Student: This site on a bacterial HicB family protein combines exposed strands, oily side chains and an acidic helix. How does a binder cover the oily parts while satisfying the polar groups beside them?

The target sequence: MRYKGYTGVVELDEGQGVLFGRVAGLRDVITFQGASVAEAVRAFHESVDDYLDFCASRGEPPQKAYSGRLVVRIDPRLHGELAVRAEASRMSLNALIEKSLETAVRPPAAESPPPPAVKSRPRTKRATR

The starting minibinder, 82 residues long: SGVPMLRVKDDDGNAIVRIGYDDGEQRLDLNVELPGSLSLAERKAEVARRARAAVEELGNEDLLRRVMALIAYMFRMLAASQ

This is the structural model for those sequences.
């Protein structure tokens, strides 16, 4: 979920029956929770607004998240294979690359946390402890 | 709304944990300053202590459970990002 340039990610805590969330890509940790998706989205917006107001009240610039823009260089054969696969799947090359990268950074099933998320690095799908 | 929100701001060694809540009837606006000398565990304990005291004054046991759970989540996220 996105709001005012920030990306929020949520995970289900089945043990407590709530969604826990945080803003991705910041050194500051901004968290929120909700009992439903609608409540979690509302809490996300409120948490971002409160963070911005807090930074302003202290005269400090808020941290910015990752832009989602990066430049990579890959093997030309891989580039061609990705382009063919994207066309066959009726999706843009960018969409296919992003989908593939999402799989690589998602915690495995039984899953350990990924490296610091570039986005939305959701934590676990497993019912938690 | 009626959902507790936690926010953390950190700079080189010092942090502020802000806990905000407003459901139209009860309001919580807590800022906890945490010296850079505190370990992560000491920071968690201090935030939990301050938050418990503040929320207990409101007499809202559901809010207390939710705030304590969100503190635990926040510090788990902080630990993972080290």
């Amino acid at each position: 979920m996105r709001y005012k340039g920030y990306t929020g990610v949520v995970e289900l805590d089945e043990g407590q029956g709530v969604l826990f969330g945080r803003v991705a890509g910041l050194r500051d940790v901004i968290t929120f929770q909700g009992a439903s998706v609608a409540e979690a989205v509302r809490a996300f917006h409120e948490s971002v607004d409160d963070y911005l107001d807090f930074c302003a009240s202290r005269g400090e610039p808020p941290q910015k998240a990752y832009s989602g823009r990066l430049v990579v260089r890959i093997d030309p054969r891989l580039h061609g294979e990705l382009a063919v696969r994207a066309e066959a799947s009726r999706m843009s090359l960018n969409a296919l690359i992003e989908k593939s990268l999402e799989t690589a950074v998602r915690p495995p099933a039984a899953e350990s946390p990924p490296p610091p998320a570039v986005k939305s690095r959701p934590r676990t799908k497993r019912a938690t402890r | 709304s009626g959902v507790p929100m936690l926010r953390v701001k950190d700079d080189d060694g010092n942090a502020i944990v802000r806990i905000g809540y407003d459901d139209g009837e009860q309001r919580l606006d807590l800022n906890v300053e945490l010296p850079g000398s505190l370990s992560l565990a000491e920071r968690k304990a201090e935030v939990a202590r301050r938050a418990r005291a503040a929320v207990e004054e409101l007499g809202n046991e559901d809010l207390l459970r939710r705030v304590m759970a969100l503190i635990a989540y926040m510090f788990r996220m902080l630990a993972a990002s080290q």

Tutor: We can follow binder mutations, comparing each round with the current lead. All structures and binding outcomes here are computational estimates, and none has been measured.

Student: What does Val3→Ile + Met74→Val do?

Tutor: It ranks worse than the start. On the binder's first strand, Ile3 trades target Gln33 for Glu39. In its second helix, Val74 still meets target Thr31, but Tyr73 and Leu78 lose target Gly21 and Val29, respectively.

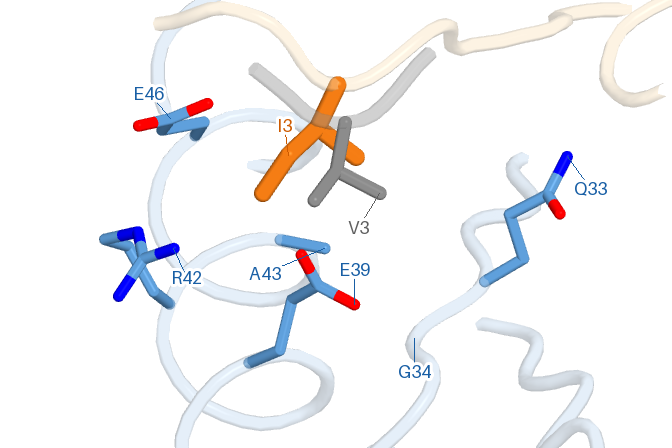
Val3→Ile near target Gln33, Glu39 and Ala43, with the old side chain gray, the new orange and target residues blue. Dashes in these pictures mark polar contacts in a single prediction; some don't hold up in repeat predictions, and the text doesn't count them.

Student: And Met5→Leu + Tyr73→Lys?

Tutor: Predicted affinity falls sharply. Leu5 loses methionine's packing against target Glu46 and Ser47. Lys73 forms salt bridges with target Glu11 and Asp13 but gives up Gly21 and Thr31, suggesting that charge cannot replace the ring's coverage.

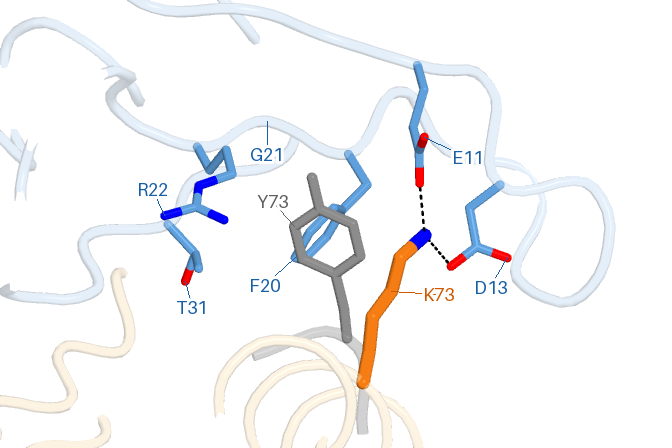
Tyr73→Lys beside target Glu11, Asp13 and Phe20.

Student: What about Val8→Ser + Met77→Asp?

Tutor: That ranks far worse. Asp77 adds a salt bridge to the existing contact with target Arg22, but binder position 8 loses its backbone hydrogen bond to target Val29, which may loosen the strand pairing.

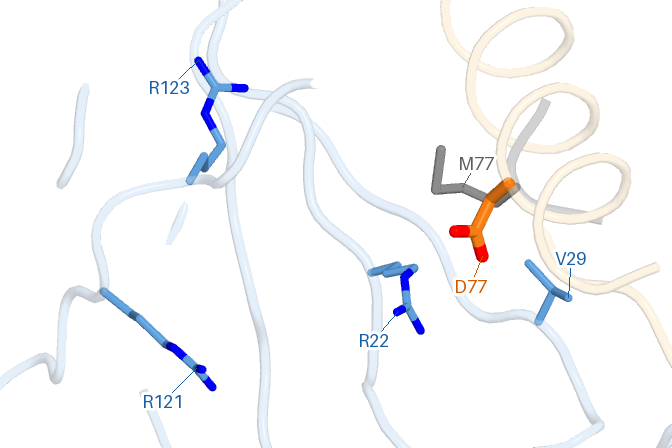
Met77→Asp near target Arg22 and Val29.

Student: How does Arg7→Gln + Tyr73→Glu fare?

Tutor: It comes out far behind in the prediction, with no reliable binding arrangement. Arg7 only grazed the target, whereas Tyr73 lay against target Glu11 and Phe20, where another acid could be repelled.

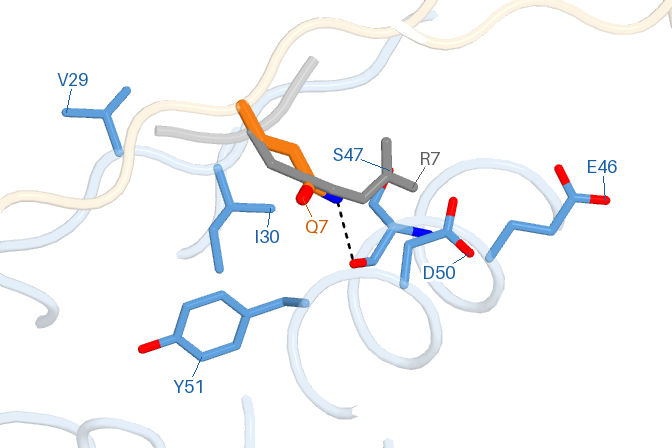
Arg7→Gln with target Val29, Ile30, Asp50 and Tyr51.

Student: What happens with Leu6→Arg + Met74→His?

Tutor: Predicted affinity rises, and this becomes the current lead. His74 keeps methionine's contact with target Thr31, adds a hydrogen bond to it and reaches Val29; a polar ring plausibly suits that mixed surface. Arg6 loses leucine's backbone bonds to target Thr31. Neither mutation can be credited alone.

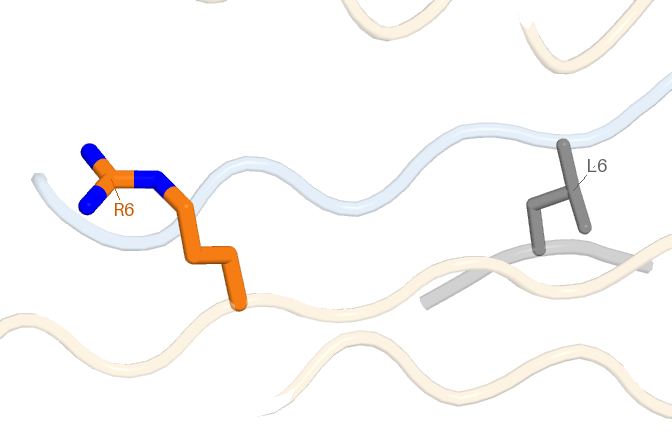
Leu6→Arg, with the old binder laid onto the new pose.

Student: Building on that, Arg76→Ala + Leu78→Met?

Tutor: The pair ranks far worse. Ala76 cannot make arginine's salt bridge to target Glu11, and Met78 only brushes target Val29, where leucine packed. New contacts along the binder's strand apparently fail to compensate.

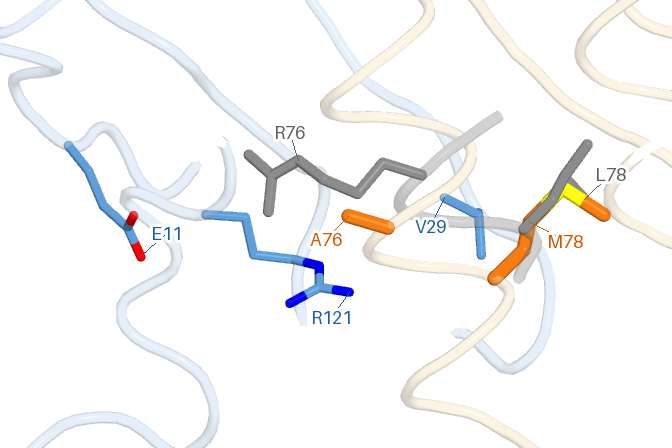
Arg76→Ala + Leu78→Met near target Glu11 and Val29.

Student: And Leu70→Ser + Tyr73→Ile?

Tutor: Predicted affinity decreases steeply, and the binder cannot be placed with confidence. Both original side chains covered target Phe20 and Thr31, so shrinking them probably removes much nonpolar contact.

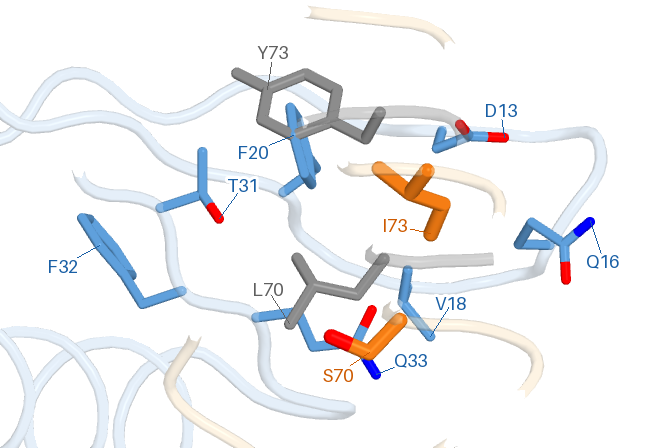
Leu70→Ser + Tyr73→Ile around target Phe20, Thr31 and Phe32.

Student: What does Pro4→Phe + Arg7→Tyr give?

Tutor: A far worse ranking, without a trustworthy pose. Pro4 and Arg7 scarcely reached target Thr31 and Asp28, respectively, so lost contacts do not explain it.

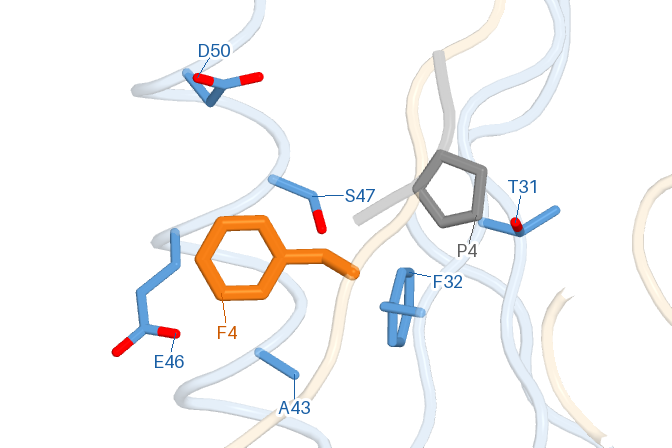
Pro4→Phe laid onto the earlier pose, near target Thr31, Glu46 and Ser47.

Student: How about Tyr73→Arg + His74→Leu?

Tutor: It lands far behind in the prediction. Arg73 pairs with target Glu11 and Asp13 but leaves Gly21 and Thr31. Leu74 keeps only target Val29, losing the Thr31 hydrogen bond, and binder Arg66 loses its bonds to target Gln33 and Glu39.

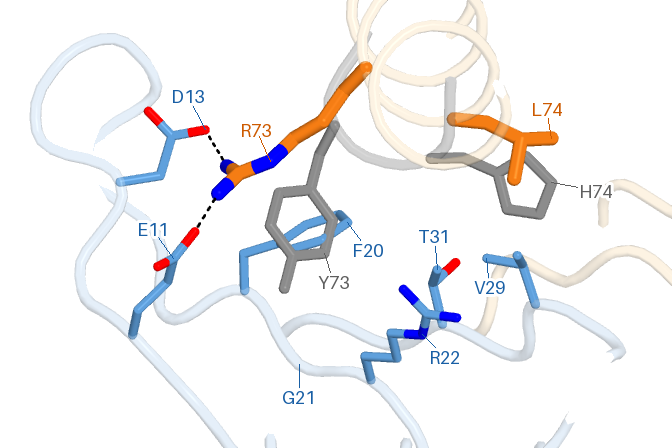
Tyr73→Arg + His74→Leu beside target Glu11, Asp13, Val29 and Thr31.

Student: And Val3→Met + Arg6→Tyr?

Tutor: The ranking is about level, so the current lead stays. Met3, like valine, makes little contact. Where arginine hardly engaged, Tyr6 nestles against target Ile30, Tyr51 and Phe54 and hydrogen-bonds to Asp50. Why that brings no gain is unclear.

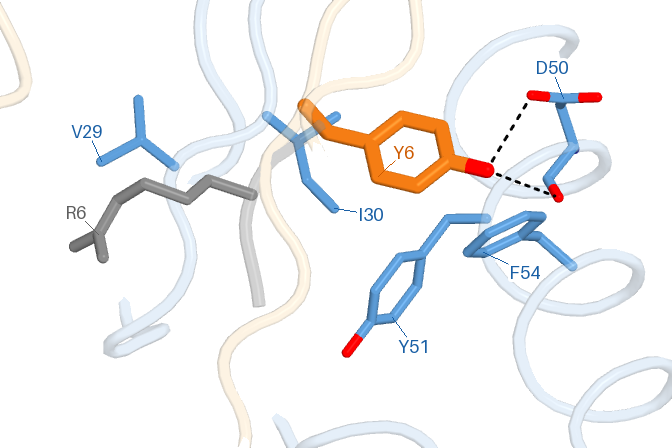
Arg6→Tyr near target Asp50, Tyr51 and Phe54, with the old binder laid onto the new pose.

Student: What follows from Lys9→Arg + His74→Met?

Tutor: A large fall in predicted affinity. Arg9 gains a salt bridge with target Glu60 but approaches the similarly charged Arg58. Met74 still touches target Thr31, without histidine's hydrogen bond or Val29 contact. Either change could be responsible.

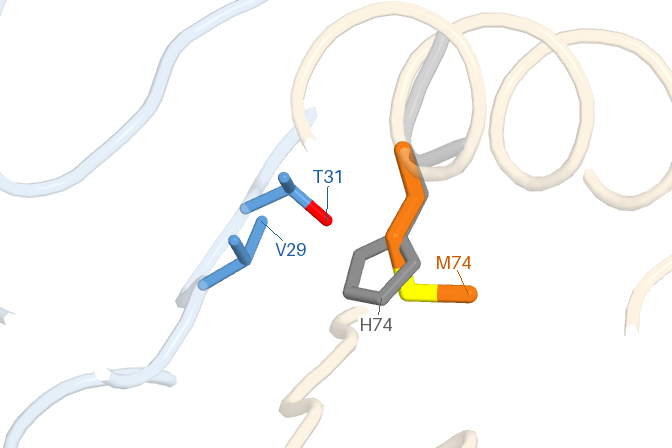
His74→Met beside target Val29 and Thr31.

Student: What about Tyr73→Phe + His74→Glu?

Tutor: This ranks far worse and yields no dependable pose. Phe73 lacks tyrosine's hydroxyl, while Glu74 puts a charge where histidine met target Val29 and Thr31. Burying that charge may be costly, but the effects cannot be separated.

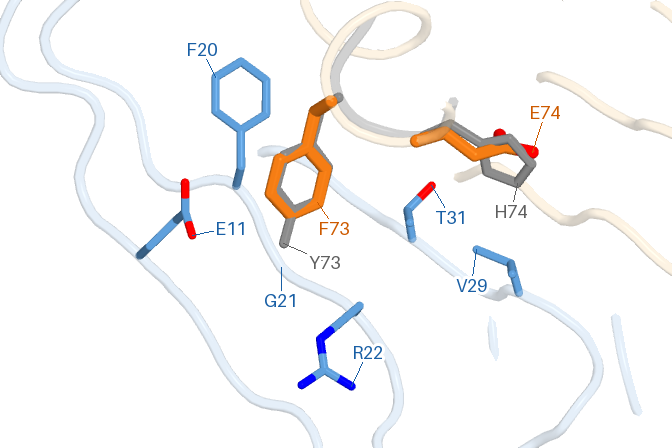
Tyr73→Phe + His74→Glu near target Phe20, Val29 and Thr31.

Student: And Val3→Ile + Arg7→Met?

Tutor: It comes out ahead in the prediction and becomes the current lead. Both positions were barely engaged; now Ile3 packs against target Gln33 and bonds to its backbone, while Met7 pairs with the backbone of target Val29. Better strand pairing is a likely reason, though Ile3 also appeared in a losing pair.

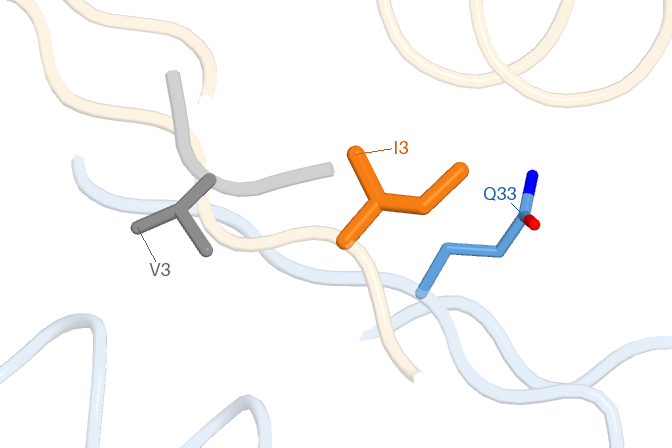
Val3→Ile beside target Gln33, with the old binder laid onto the new pose.

Student: From there, Pro4→His + Val8→Thr?

Tutor: Predicted affinity falls greatly, leaving the pose uncertain. In the current lead, Pro4 rests on target Glu46 and Ser47, and Val8 on target Asp28, Tyr51 and Phe54. More polar replacements may fit these spots poorly.

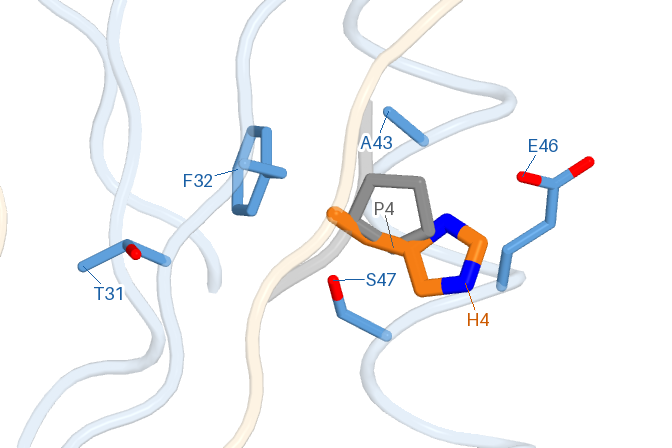
Pro4→His laid onto the earlier pose, near target Glu46 and Ser47.

Student: How does Ser1→Gly + Met5→Ile do?

Tutor: Predicted affinity is essentially unchanged, and neither is kept. Their hydrogen bonds to target Glu39 and Thr31, respectively, persist. These use the binder's backbone, which may explain the tolerance.

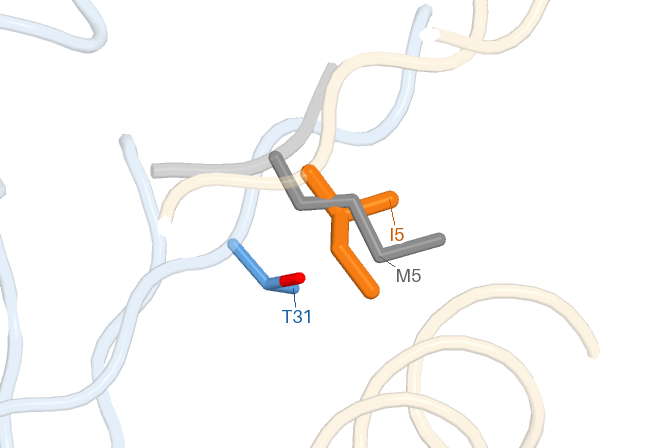
Met5→Ile beside target Thr31.

Student: And Ile3→Val + Arg18→Asn?

Tutor: That ranks worse. Val3 retains the backbone bond to target Gln33 but loses the packing. On the binder's second strand, short, neutral Asn18 gives up the salt bridge to target Asp50.

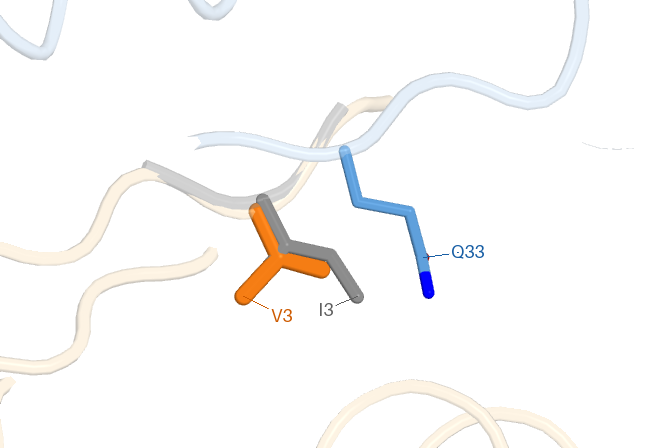
Ile3→Val beside target Gln33.

Student: What of Arg6→Ser + Met7→Ile?

Tutor: It comes out far behind in the prediction. Arg6 in the current lead lies along target Tyr51 and Phe54 and forms a salt bridge with Asp50; serine reaches only target Ile30. Ile7 preserves the backbone bond to target Val29, making the lost arginine the likelier cause.

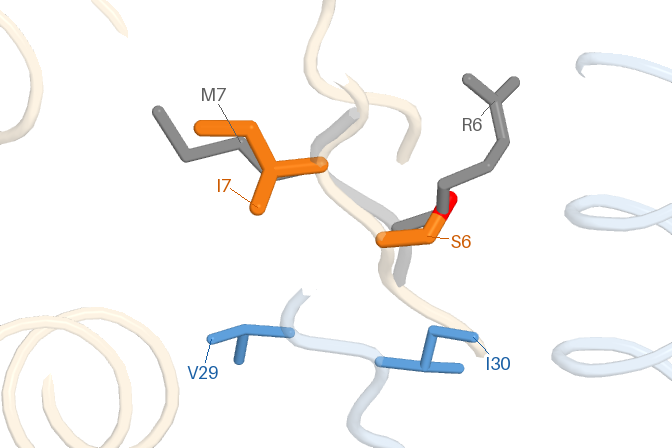
Arg6→Ser + Met7→Ile near target Val29 and Ile30, with the old binder laid onto the new pose.

Student: And Ala69→Met + Leu70→Gln?

Tutor: It ranks about the same and is not carried forward. Met69 keeps target Phe20 and adds Gln16. Gln70 still lies against target Phe32 and hydrogen-bonds to Thr31 and Gln33, perhaps offsetting the loss of leucine's broader packing.

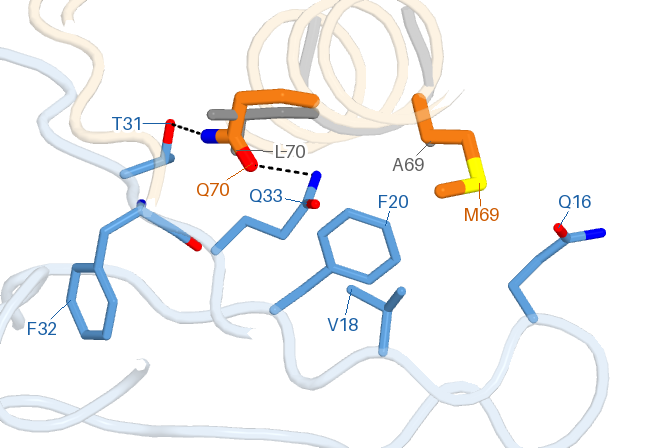
Ala69→Met + Leu70→Gln among target Gln16, Phe20, Thr31 and Gln33.

Student: What does Ser1→Asn + Arg18→Lys do?

Tutor: Predicted affinity decreases. Asn1 keeps the backbone bond to target Glu39, and Lys18 the salt bridge to target Asp50. Binder Arg6 trades target Tyr51 for Ile30, but the contacts offer no clear explanation.

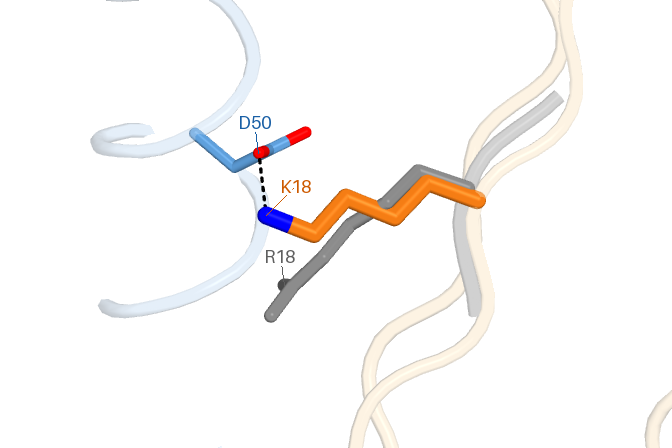
Arg18→Lys beside target Asp50.

Student: Which design ranks best overall?

Tutor: The one carrying Val3→Ile + Leu6→Arg + Arg7→Met + Met74→His. It ranks far better than the start, with a confidently predicted interface.

Its sequence: SGIPMRMVKDDDGNAIVRIGYDDGEQRLDLNVELPGSLSLAERKAEVARRARAAVEELGNEDLLRRVMALIAYHFRMLAASQ

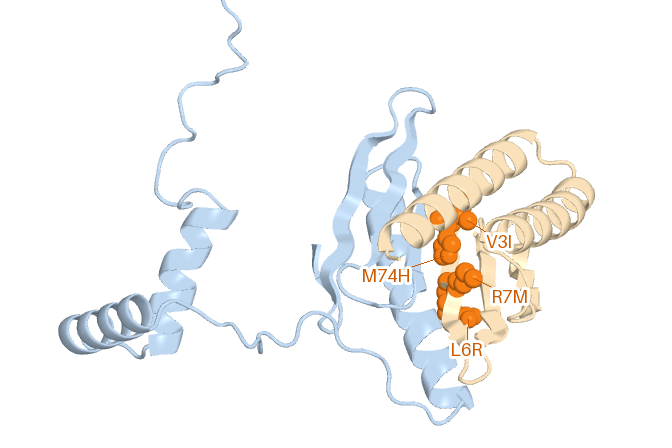
The final complex, with the target pale blue, the binder pale orange and side chains that differ from the start as orange spheres.

Student: So what does this target want from a binder?

Tutor: Mutations came in pairs, so individual preferences are inferences. The predictions favor a strand whose backbone at positions 3, 5 and 7 pairs with target Gln33, Thr31 and Val29. Between these, they favor compact, nonpolar Pro4 and Val8, and a large residue at 6, arginine or possibly tyrosine, reaching target Asp50, Tyr51 and Phe54. Binder Arg18 also complements that aspartate.

On the binder's helix, they favor leucine or glutamine at 70, Tyr73 over target Phe20, His74 hydrogen-bonding to target Thr31, Arg76 paired with target Glu11, and Leu78 against target Val29. They argue against disrupting the strand pairing, shrinking positions 6 or 70 to serine, placing acids at 73, 74 or 77, or trading Tyr73's packing for salt bridges.